A binder for this site on a bacterial ketosteroid isomerase-like protein has to cover exposed methionine, proline and aromatic side chains while accommodating the acidic and polar groups scattered among them. Burying the nonpolar surface is generally favorable, but a carboxylate stripped of water needs a new hydrogen-bonding partner. All structures and binding outcomes here are predictions from modelled complexes, and none was measured.

Target sequence: MTTNEQIIREVYAAAEGASLDPDRFASLFHDDGYFLDQASGMRWTGDEVRQPIQGTASAFPDMHRELLSFYSAGDVVIVELRLQGTHQGDLMTPNGVVPPSGERFDIPCCDVFHLRDGKVSSFHCYNEFPAWLSSIVSR

Starting binder: SKEESRIKEMKSFWMLAGLYGYIEKPEESGKEKVKEWVKEDPEEIKKYVENTKKYAKERIKKTKNPERKKKRERLLKNAKEVEKLVEEELKKQS

The predicted pose of the binder on its target:
């Protein structure tokens, strides 16, 4: 296991809903490092990276990343994974707050990381969350 | 287009998740990002704050579990703080 792969495993561990550590998560990024959700094009830079994991863990307190495969080449790490969780928290939607429904998700995701000097420069998340989210908010 | 609609829906999700996270635990979320969203679209944030207050008030009356009730009371209080930010921004823009 490469040093960069070890760092990425720490990134995922800090984002686990059951053991969420937003300060640790942010500390693994450069000050100008960023998280980009490719499904929406939204980007969080530096300390802002706390927000997406806090938001998802609020609605899905058991948010879990099942890590399937790591591919490393130089300063790039690519991870194939499953995003998993249960709608156990309040979910704010444009039409109001939806109380916990108990609906589960288990969706494919591919993450592409670039690292520099042992910290994340970029984190691109290619996920299929929008389809699942649409099914919940339409109820 | 359907693609454009889904992108907007996902952007709304991220903004709403972040806003709710701030309302739930303001000390753990960045107030500055919430201020950015309020500045960008104060009428949109106003809607979410009003919806959150309505939800919190209704759940406080119905909730039998003391911890959930306390959570909803905190939700109502913090939503009112975001409401102040929205009111301030609307005055600036008027």
């Amino acid at each position: 296991m490469t040093t960069n792969e070890q760092i990425i495993r720490e990134v995922y561990a800090a984002a686990e809903g059951a053991s969420l550590d937003p300060d640790r998560f942010a500390s693994l990024f450069h000050d100008d490092g960023y998280f980009l959700d490719q499904a929406s094009g939204m980007r969080w830079t530096g300390d802002e990276v706390r927000q997406p994991i806090q938001g998802t863990a609020s609605a899905f307190p058991d948010m879990h990343r099942e890590l399937l495969s790591f591919y490393s080449a130089g300063d790039v790490v690519i991870v194939e994974l499953r995003l998993q969780g249960t709608h156990q928290g309040d979910l704010m939607t444009p039409n109001g707050v939806v109380p916990p429904s108990g609906e589960r998700f288990d969706i494919p995701c591919c993450d592409v990381f670039h690292l520099r000097d042992g910290k994340v420069s970029s984190f691109h998340c290619y996920n299929e969350f929008p389809a699942w989210l649409s099914s919940i908010v339409s109820r | 287009s359907k693609e454009e609609s889904r992108i907007k829906e996902m952007k709304s999700f991220w903004m709403l998740a972040g806003l709710y996270g701030y309302i739930e635990k303001p000390e753990e979320s960045g107030k500055e990002k919430v201020k950015e969203w309020v500045k960008e679209d104060p009428e949109e944030i106003k809607k979410y704050v009003e919806n959150t207050k309505k939800y919190a008030k209704e759940r406080i009356k119905k909730t039998k579990n003391p911890e959930r009730k306390k959570k909803r009371e905190r939700l109502l209080k913090n939503a009112k703080e975001v409401e102040k930010l929205v009111e301030e921004e609307l005055k600036k823009q008027s």

The starting design, a helical minibinder of 94 residues, laid helix 1 across the site, with further contacts from helices 2, 3 and 4. Each trial made substitutions in the binder and was compared with the reference, meaning the best design up to that point.

Trial 1 made Leu16→Tyr/Tyr48→Leu/Tyr55→Phe, and predicted binding was about the same, so the start remained the reference. In helix 1, Tyr16 kept the contact with target Met92 and also reached target Asp90. In helix 3, Leu48 gave up most of the tyrosine's packing, while Phe55 still lay against target Val97 and Pro99 but could not hydrogen-bond to Asp90. That bond appeared dispensable here, although gains and losses may have cancelled.

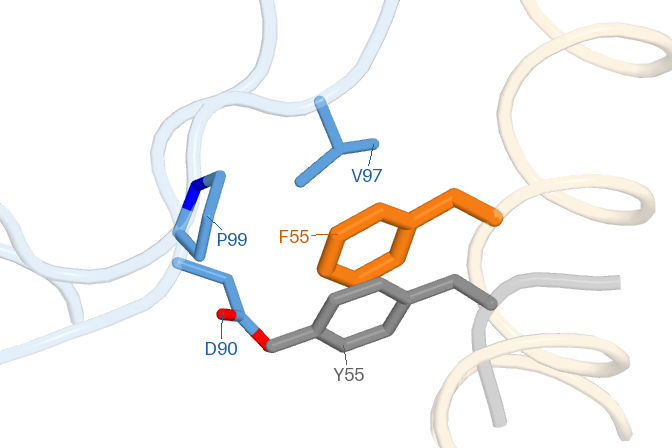
Tyr55→Phe beside target Asp90, Val97 and Pro99, with the old side chain gray, the new one orange and target residues blue. Here and below, any dashes link polar atoms that lie close in one sampled model; only those that persist from model to model count as bonds in the text.

Trial 2, Ile7→Glu/Phe13→Met/Glu28→Lys, gave a poorer predicted binder that could not be placed reliably on the target. In the reference, binder Ile7 and Glu28 had made little or no contact, whereas Phe13 in helix 1 had rested against target Thr56, Leu91 and Leu133. Exchanging that rigid ring for a flexible chain was the likeliest cause, though it was not tested alone.

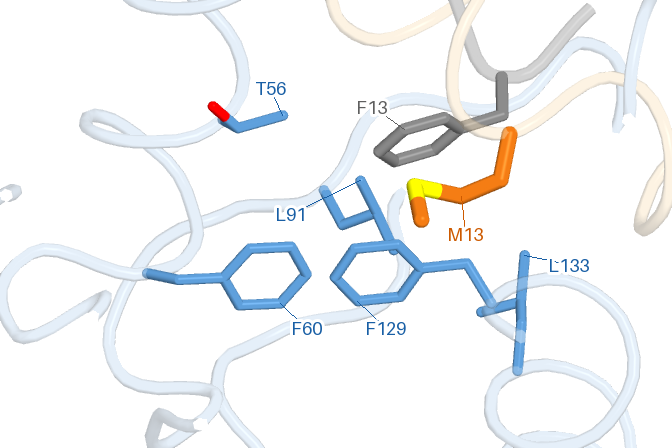
Phe13→Met among target Thr56, Phe60, Leu91, Phe129 and Leu133.

With Leu16→Arg/Lys33→His in trial 3, the design was far less likely to bind, by the model, and its position was uncertain. Arginine brought a charge to where binder Leu16 had covered target Met92. Histidine, shorter than lysine and mostly neutral, was unlikely to preserve the salt bridge from helix 2 to target Glu48. Either could have done the damage.

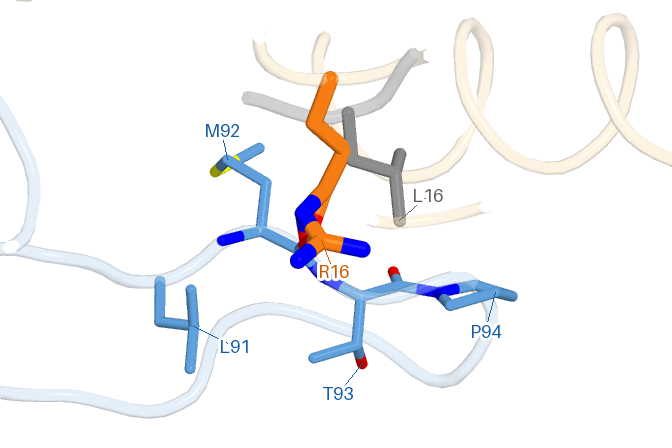
Leu16→Arg next to target Leu91, Met92, Thr93 and Pro94.

Trial 4 introduced Trp14→Lys/Glu28→Tyr and was far inferior by the score, yielding no dependable complex. Binder Trp14, in helix 1, had hydrogen-bonded to target Asp37 while packing against target Met42, Trp44, Pro52 and Thr56. Lysine could in principle pair with the aspartate, but lacks the indole's broad face. Since binder Glu28 had no lasting contact, losing the tryptophan probably mattered more.

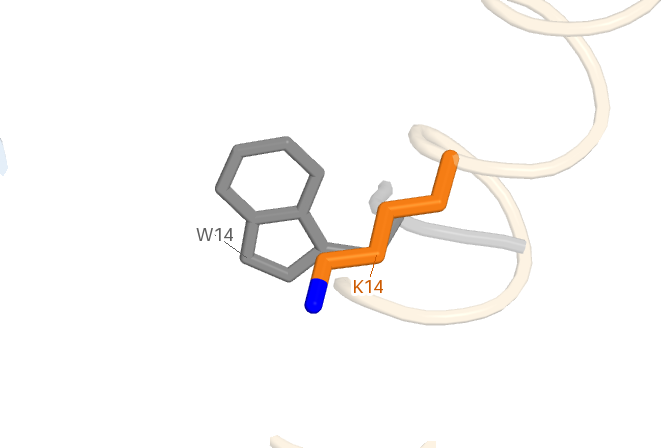
Trp14→Lys, with the old binder laid onto the new pose and no target residue near enough to draw.

In trial 5, Phe13→Arg/Gly30→Tyr produced a much poorer predicted binder with no well-defined placement. A charged group replaced the ring that had met the target's leucines, and a bulky ring appeared in helix 2 where glycine had only grazed target Gln51. Lost nonpolar packing and crowding were both plausible explanations.

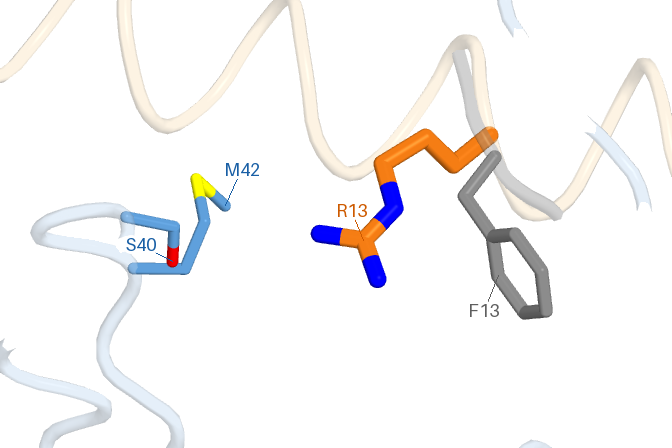
Phe13→Arg near target Ser40 and Met42, with the old binder superimposed on the new pose.

Trial 6 made Met15→Phe/Tyr20→Trp/Thr52→Leu, and the modelled interface improved greatly. In helix 1, Phe15 packed against target Met42, where the binder's methionine had found no steady partner. Trp20 traded the tyrosine's hydrogen bond with target Asp90 for one with Ser58, and spread over target Asp90, Met92 and Val97. Leu52 in helix 3 met target Met92 as threonine had, but with a wholly nonpolar side chain.

The binder also shifted: its Leu19 reached target Met92 and its Gly21 backbone bonded to target Gln54, while its Glu9 lost a hydrogen bond to target Ser134. Better burial of the target's methionines may explain the gain, though no single substitution could be credited. All three were carried forward in the new reference.

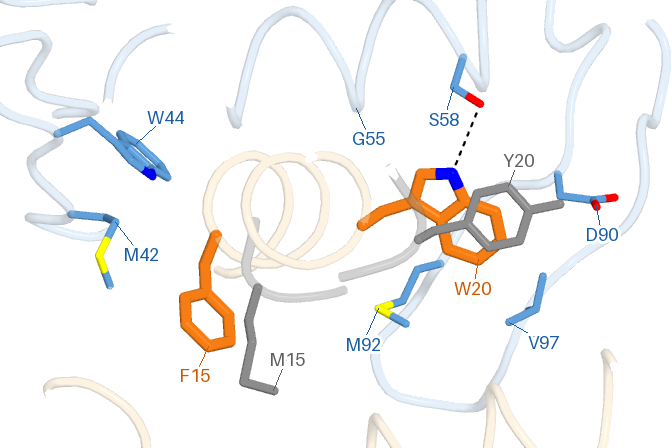
Tyr20→Trp and Met15→Phe with target Met42, Trp44, Ser58, Asp90, Met92 and Val97.

Lys11→Asn/Gly21→Gln, in trial 7, was far inferior by the score. Both sites lay in helix 1. Asn11 hydrogen-bonded to the backbone at target Ala39 and Ser40, which lysine had only brushed. Gln21 packed against target Gln51 and Gln54 but lacked glycine's backbone bond. Elsewhere, binder Phe13 left target Leu133, and binder Glu27 lost its salt bridge to target Arg50. The new contacts may have come at the expense of how the whole helix sat.

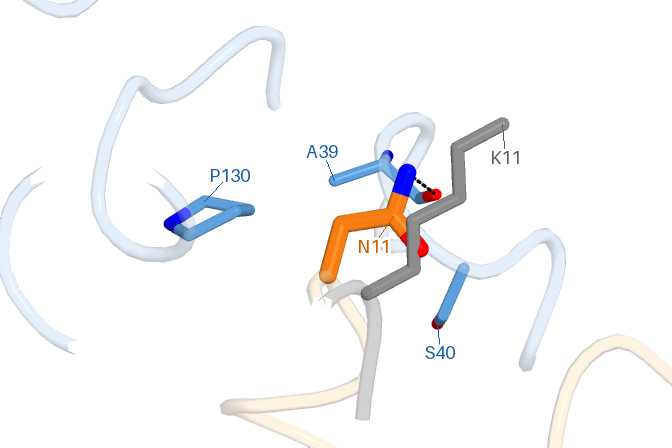
Lys11→Asn beside target Ala39, Ser40 and Pro130.

Trial 8 tested Gly21→Leu/Lys47→Tyr/Tyr48→Thr, which left the design much less likely to bind, by the model. No reliable arrangement emerged. In the reference's helix 3, Lys47 had bonded to the backbone of target Pro94, and Tyr48 had packed against that proline. Both interactions were put at risk, and the result also fitted the idea, suggested by trial 7, that binder position 21 had little room for a side chain.

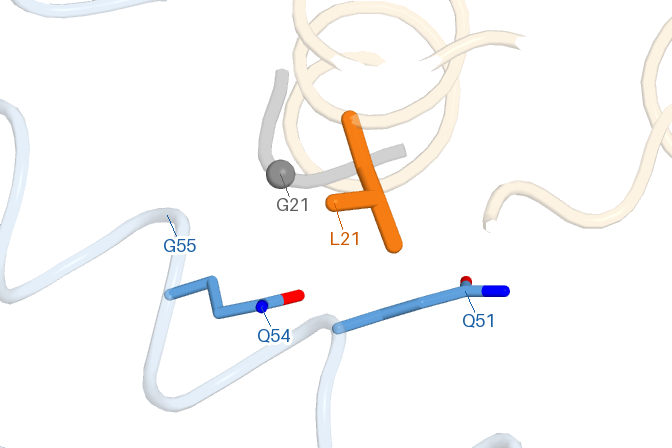
Gly21→Leu facing target Gln51, Gln54 and Gly55.

After Phe13→Lys/Ala17→Gly/Lys25→Met in trial 9, the modelled interface deteriorated sharply, and the binder had no convincing position. Its Phe13 had been touching target Thr56, Phe60, Phe129 and Leu133, largely nonpolar surroundings ill suited to lysine. Gly17 removed the methyl group that met target Gly55 and may have loosened helix 1, while Met25 replaced a loop lysine that had leaned on target Gln54.

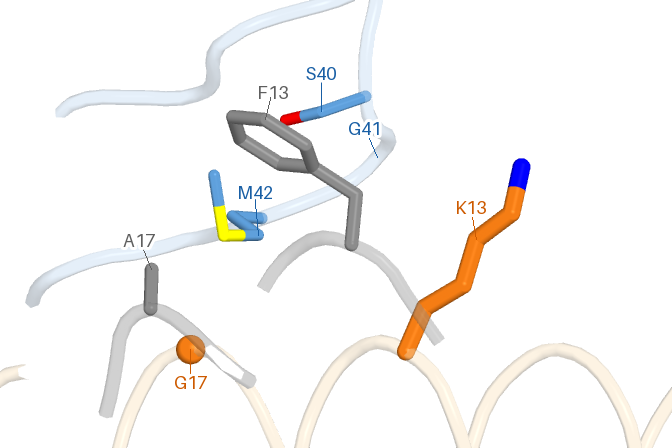
Phe13→Lys and Ala17→Gly near target Ser40, Gly41 and Met42, with the old binder laid onto the new pose.

Trial 10 combined Gly18→Phe/Ser29→Pro/Tyr55→Phe and gave a far poorer predicted binder. Phe18 reached target Gln51, but binder Trp14 lost target Phe129, and binder Gly21 lost its bond to target Gln54, as if the added bulk had displaced helix 1. Pro29 weakened the contact of helix 2 with target Asp47. Phe55 lost the bond to target Asp90 and the packing on Pro99, though its tolerance in trial 1 made it a weaker suspect.

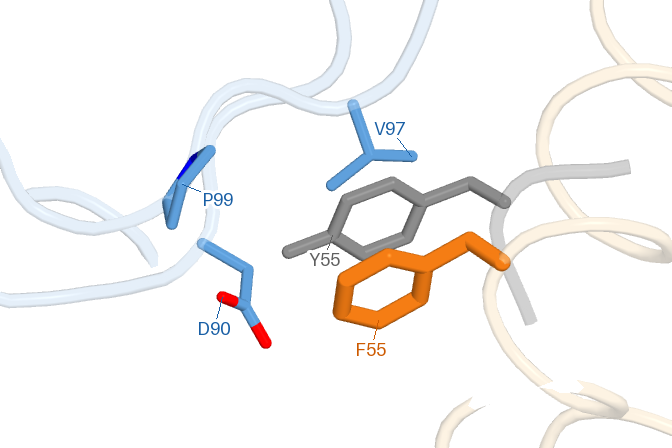
Tyr55→Phe alongside target Asp90, Val97 and Pro99.

Trial 11 introduced Trp20→Leu/Glu27→Asp and was far superior by the score. Leu20 gave up the hydrogen bond to target Ser58 and the reach to Asp90 and Val97, packing against target Gly55, Ser58 and Met92. The shorter Asp27, in the loop after helix 1, lost the salt bridge to target Arg50. Meanwhile binder Glu24 settled against target Ser58, and binder Ser29 gained contact with target Glu48 and a hydrogen bond to target Gln51. A more compact side chain at position 20 may have let these neighbors approach, but the two effects were not separated. This design became the reference.

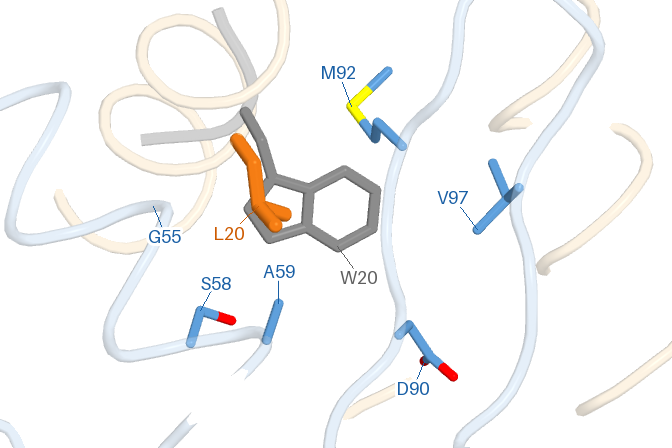
Trp20→Leu among target Gly55, Ser58, Ala59, Asp90, Met92 and Val97.

In trial 12, Glu24→Val/Gly30→Lys/Tyr55→Ile made binding far less likely, by the model, and left the docking unresolved. Valine could not reproduce the hydrogen bond from binder Glu24 to target Ser58. Isoleucine lacked both the hydroxyl that bonded to target Asp90 and the ring that covered target Val97 and Pro99. Lysine added bulk near target Gln51, so all three might have contributed.

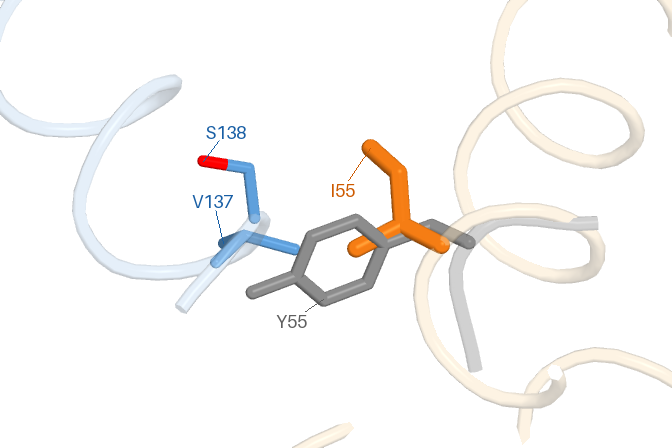
Tyr55→Ile near target Val137 and Ser138, with the old binder superimposed on the new pose.

Trial 13 made Phe13→Glu/Trp14→Arg, and the modelled interface deteriorated severely, with no trustworthy geometry remaining. In this reference, binder Phe13 lay against target Thr93, Pro94, Leu133 and Ser134. Binder Trp14 bonded to target Asp37 amid target Phe35, Met42, Trp44, Pro52 and Phe129. Burying charges in place of these rings would be expected to cost more than an arginine–aspartate pair could repay.

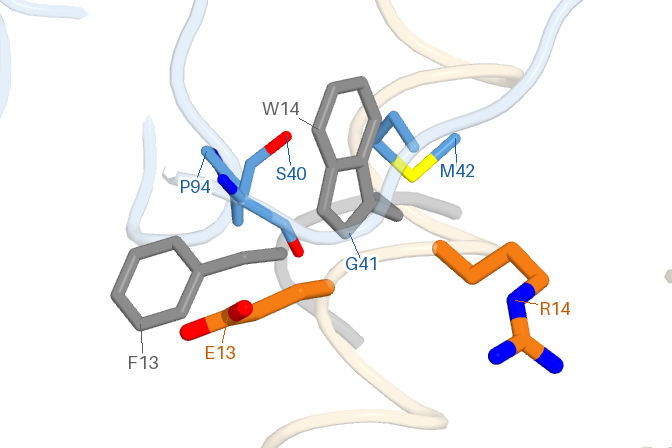
Trp14→Arg and Phe13→Glu with target Ser40, Gly41, Met42 and Pro94, the old binder laid onto the new pose.

Trp14→Tyr/Ala17→Pro, in trial 14, yielded a much poorer predicted binder whose orientation was uncertain. Tyrosine kept a ring and a hydrogen-bond donor, but with a different reach toward target Asp37. Binder Ala17 had touched the target only lightly, yet proline there removed a backbone amide hydrogen and could have kinked helix 1. The trial therefore did not establish whether tyrosine alone would be tolerated.

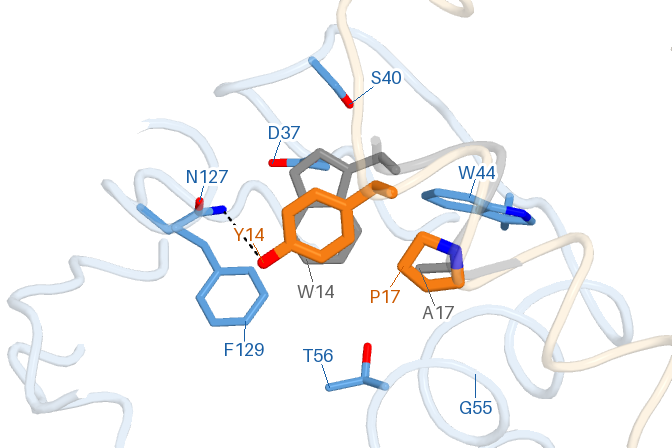
Trp14→Tyr and Ala17→Pro with target Asp37, Trp44, Gly55, Thr56 and Phe129.

Trial 15, Gly18→Ile/Leu20→His/Tyr22→Gln, was inferior by the score, by a wide margin, and gave no credible complex. Isoleucine put a branched side chain where glycine had skimmed target Trp44, Gln51 and Pro52, and histidine made the contact with target Met92 more polar. Both seemed likelier causes than the loss of binder Tyr22, which had made only glancing contact.

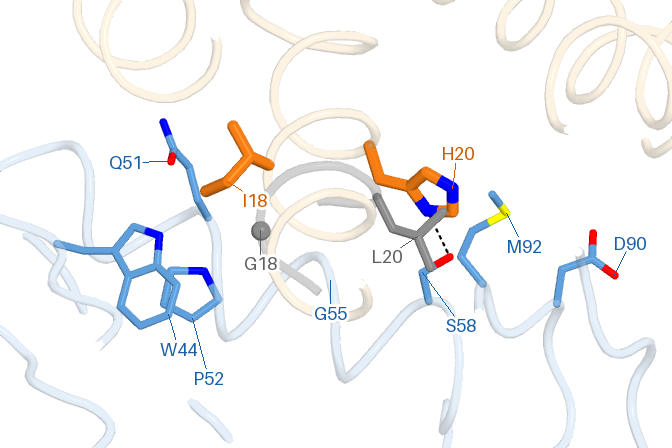
Leu20→His and Gly18→Ile with target Trp44, Gln51, Pro52, Ser58 and Met92.

With Met10→Leu/Gly30→Tyr/Tyr55→Leu in trial 16, the design was much less likely to bind, by the model, and could not be positioned with confidence. Binder Met10 had lain against target Ala39 and Pro130, where branched leucine might fit differently. The other substitutions echoed trial 12, enlarging binder position 30 and removing the ring at 55, so their effects remained entangled.

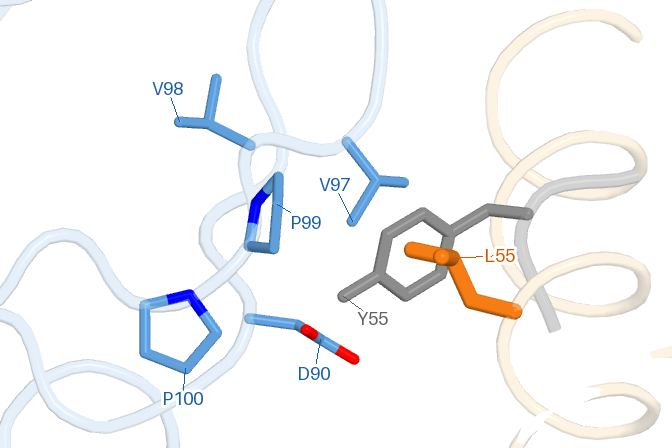
Tyr55→Leu beside target Asp90, Val97, Val98, Pro99 and Pro100.

Trial 17 tested Glu9→Ile/Leu20→Val/Lys33→Met and gave a far poorer predicted binder. Ile9 gained packing against target Leu133 and Ser134. However, the shorter Val20 retained only target Gly55, and both it and binder Leu19 lost target Met92. Met33 touched target Trp44 and Gln51 but forfeited lysine's salt bridge to target Glu48 and its bond to the backbone of target Arg43. The added nonpolar contacts apparently could not offset these losses.

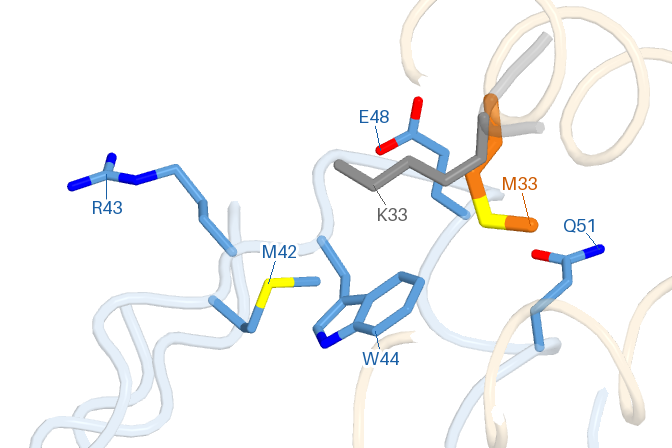
Lys33→Met among target Met42, Arg43, Trp44, Glu48 and Gln51.

In trial 18, Leu16→Ile/Ala17→Leu/Tyr22→Thr caused the modelled interface to deteriorate greatly. Ile16 kept leucine's contacts with target Met92, Thr93 and Pro94, Leu17 packed against target Thr56, and Thr22 stayed marginal. Binder Leu52 lost target Val97, while binder Lys33 gained target Trp44. These small changes did not explain so large a drop. Crowding at position 17, or the lower helix propensity of isoleucine and threonine, may have contributed.

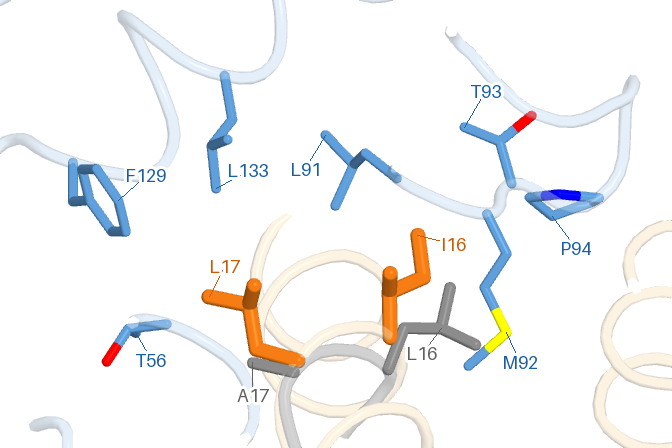
Leu16→Ile and Ala17→Leu with target Thr56, Met92, Thr93, Pro94 and Leu133.

The best design overall came from trial 11 and differed from the start by Met15→Phe/Tyr20→Leu/Glu27→Asp/Thr52→Leu. It was a far better predicted binder than the start, with a confidently modelled interface.

Final sequence: SKEESRIKEMKSFWFLAGLLGYIEKPDESGKEKVKEWVKEDPEEIKKYVENLKKYAKERIKKTKNPERKKKRERLLKNAKEVEKLVEEELKKQS

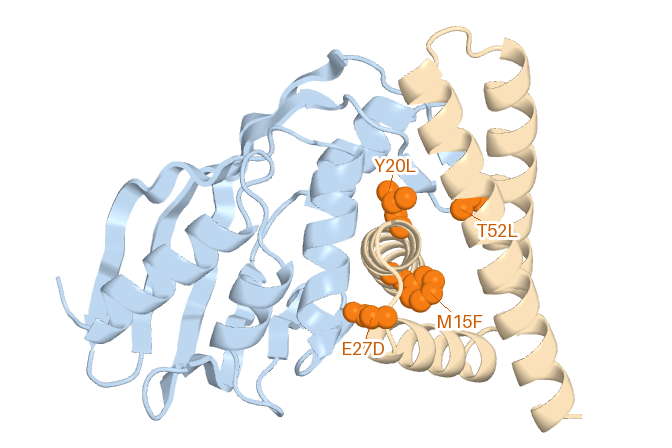
The whole final complex, with the target pale blue, the binder pale orange and the side chains that differ from the start as orange spheres.

For this target, the predictions favor a largely nonpolar helix face bordered by well-placed polar groups, although every trial changed several residues and individual preferences remain inferences. At the center they favor binder Phe13 and Trp14, the latter supplying both a broad ring and a hydrogen bond to target Asp37. Around these, they favor covering target Met42 with binder Phe15, and target Met92 with leucines at binder positions 16, 19, 20 and 52. At position 20, designs with leucine fared better than those with tyrosine, tryptophan, histidine or valine. At the edges, the favored pattern pairs binder Lys33 with target Glu48, binder Glu24 with target Ser58 and binder Ser29 with target Gln51, and keeps an aromatic ring at binder position 55 over target Val97 and Pro99.

The predictions also favor keeping binder Ala17, Gly18, Gly21 and Gly30, where the helices pass close to the target. They weigh against bulk at those positions, charges at binder positions 13, 14 and 16, and substitutions likely to disrupt helix 1.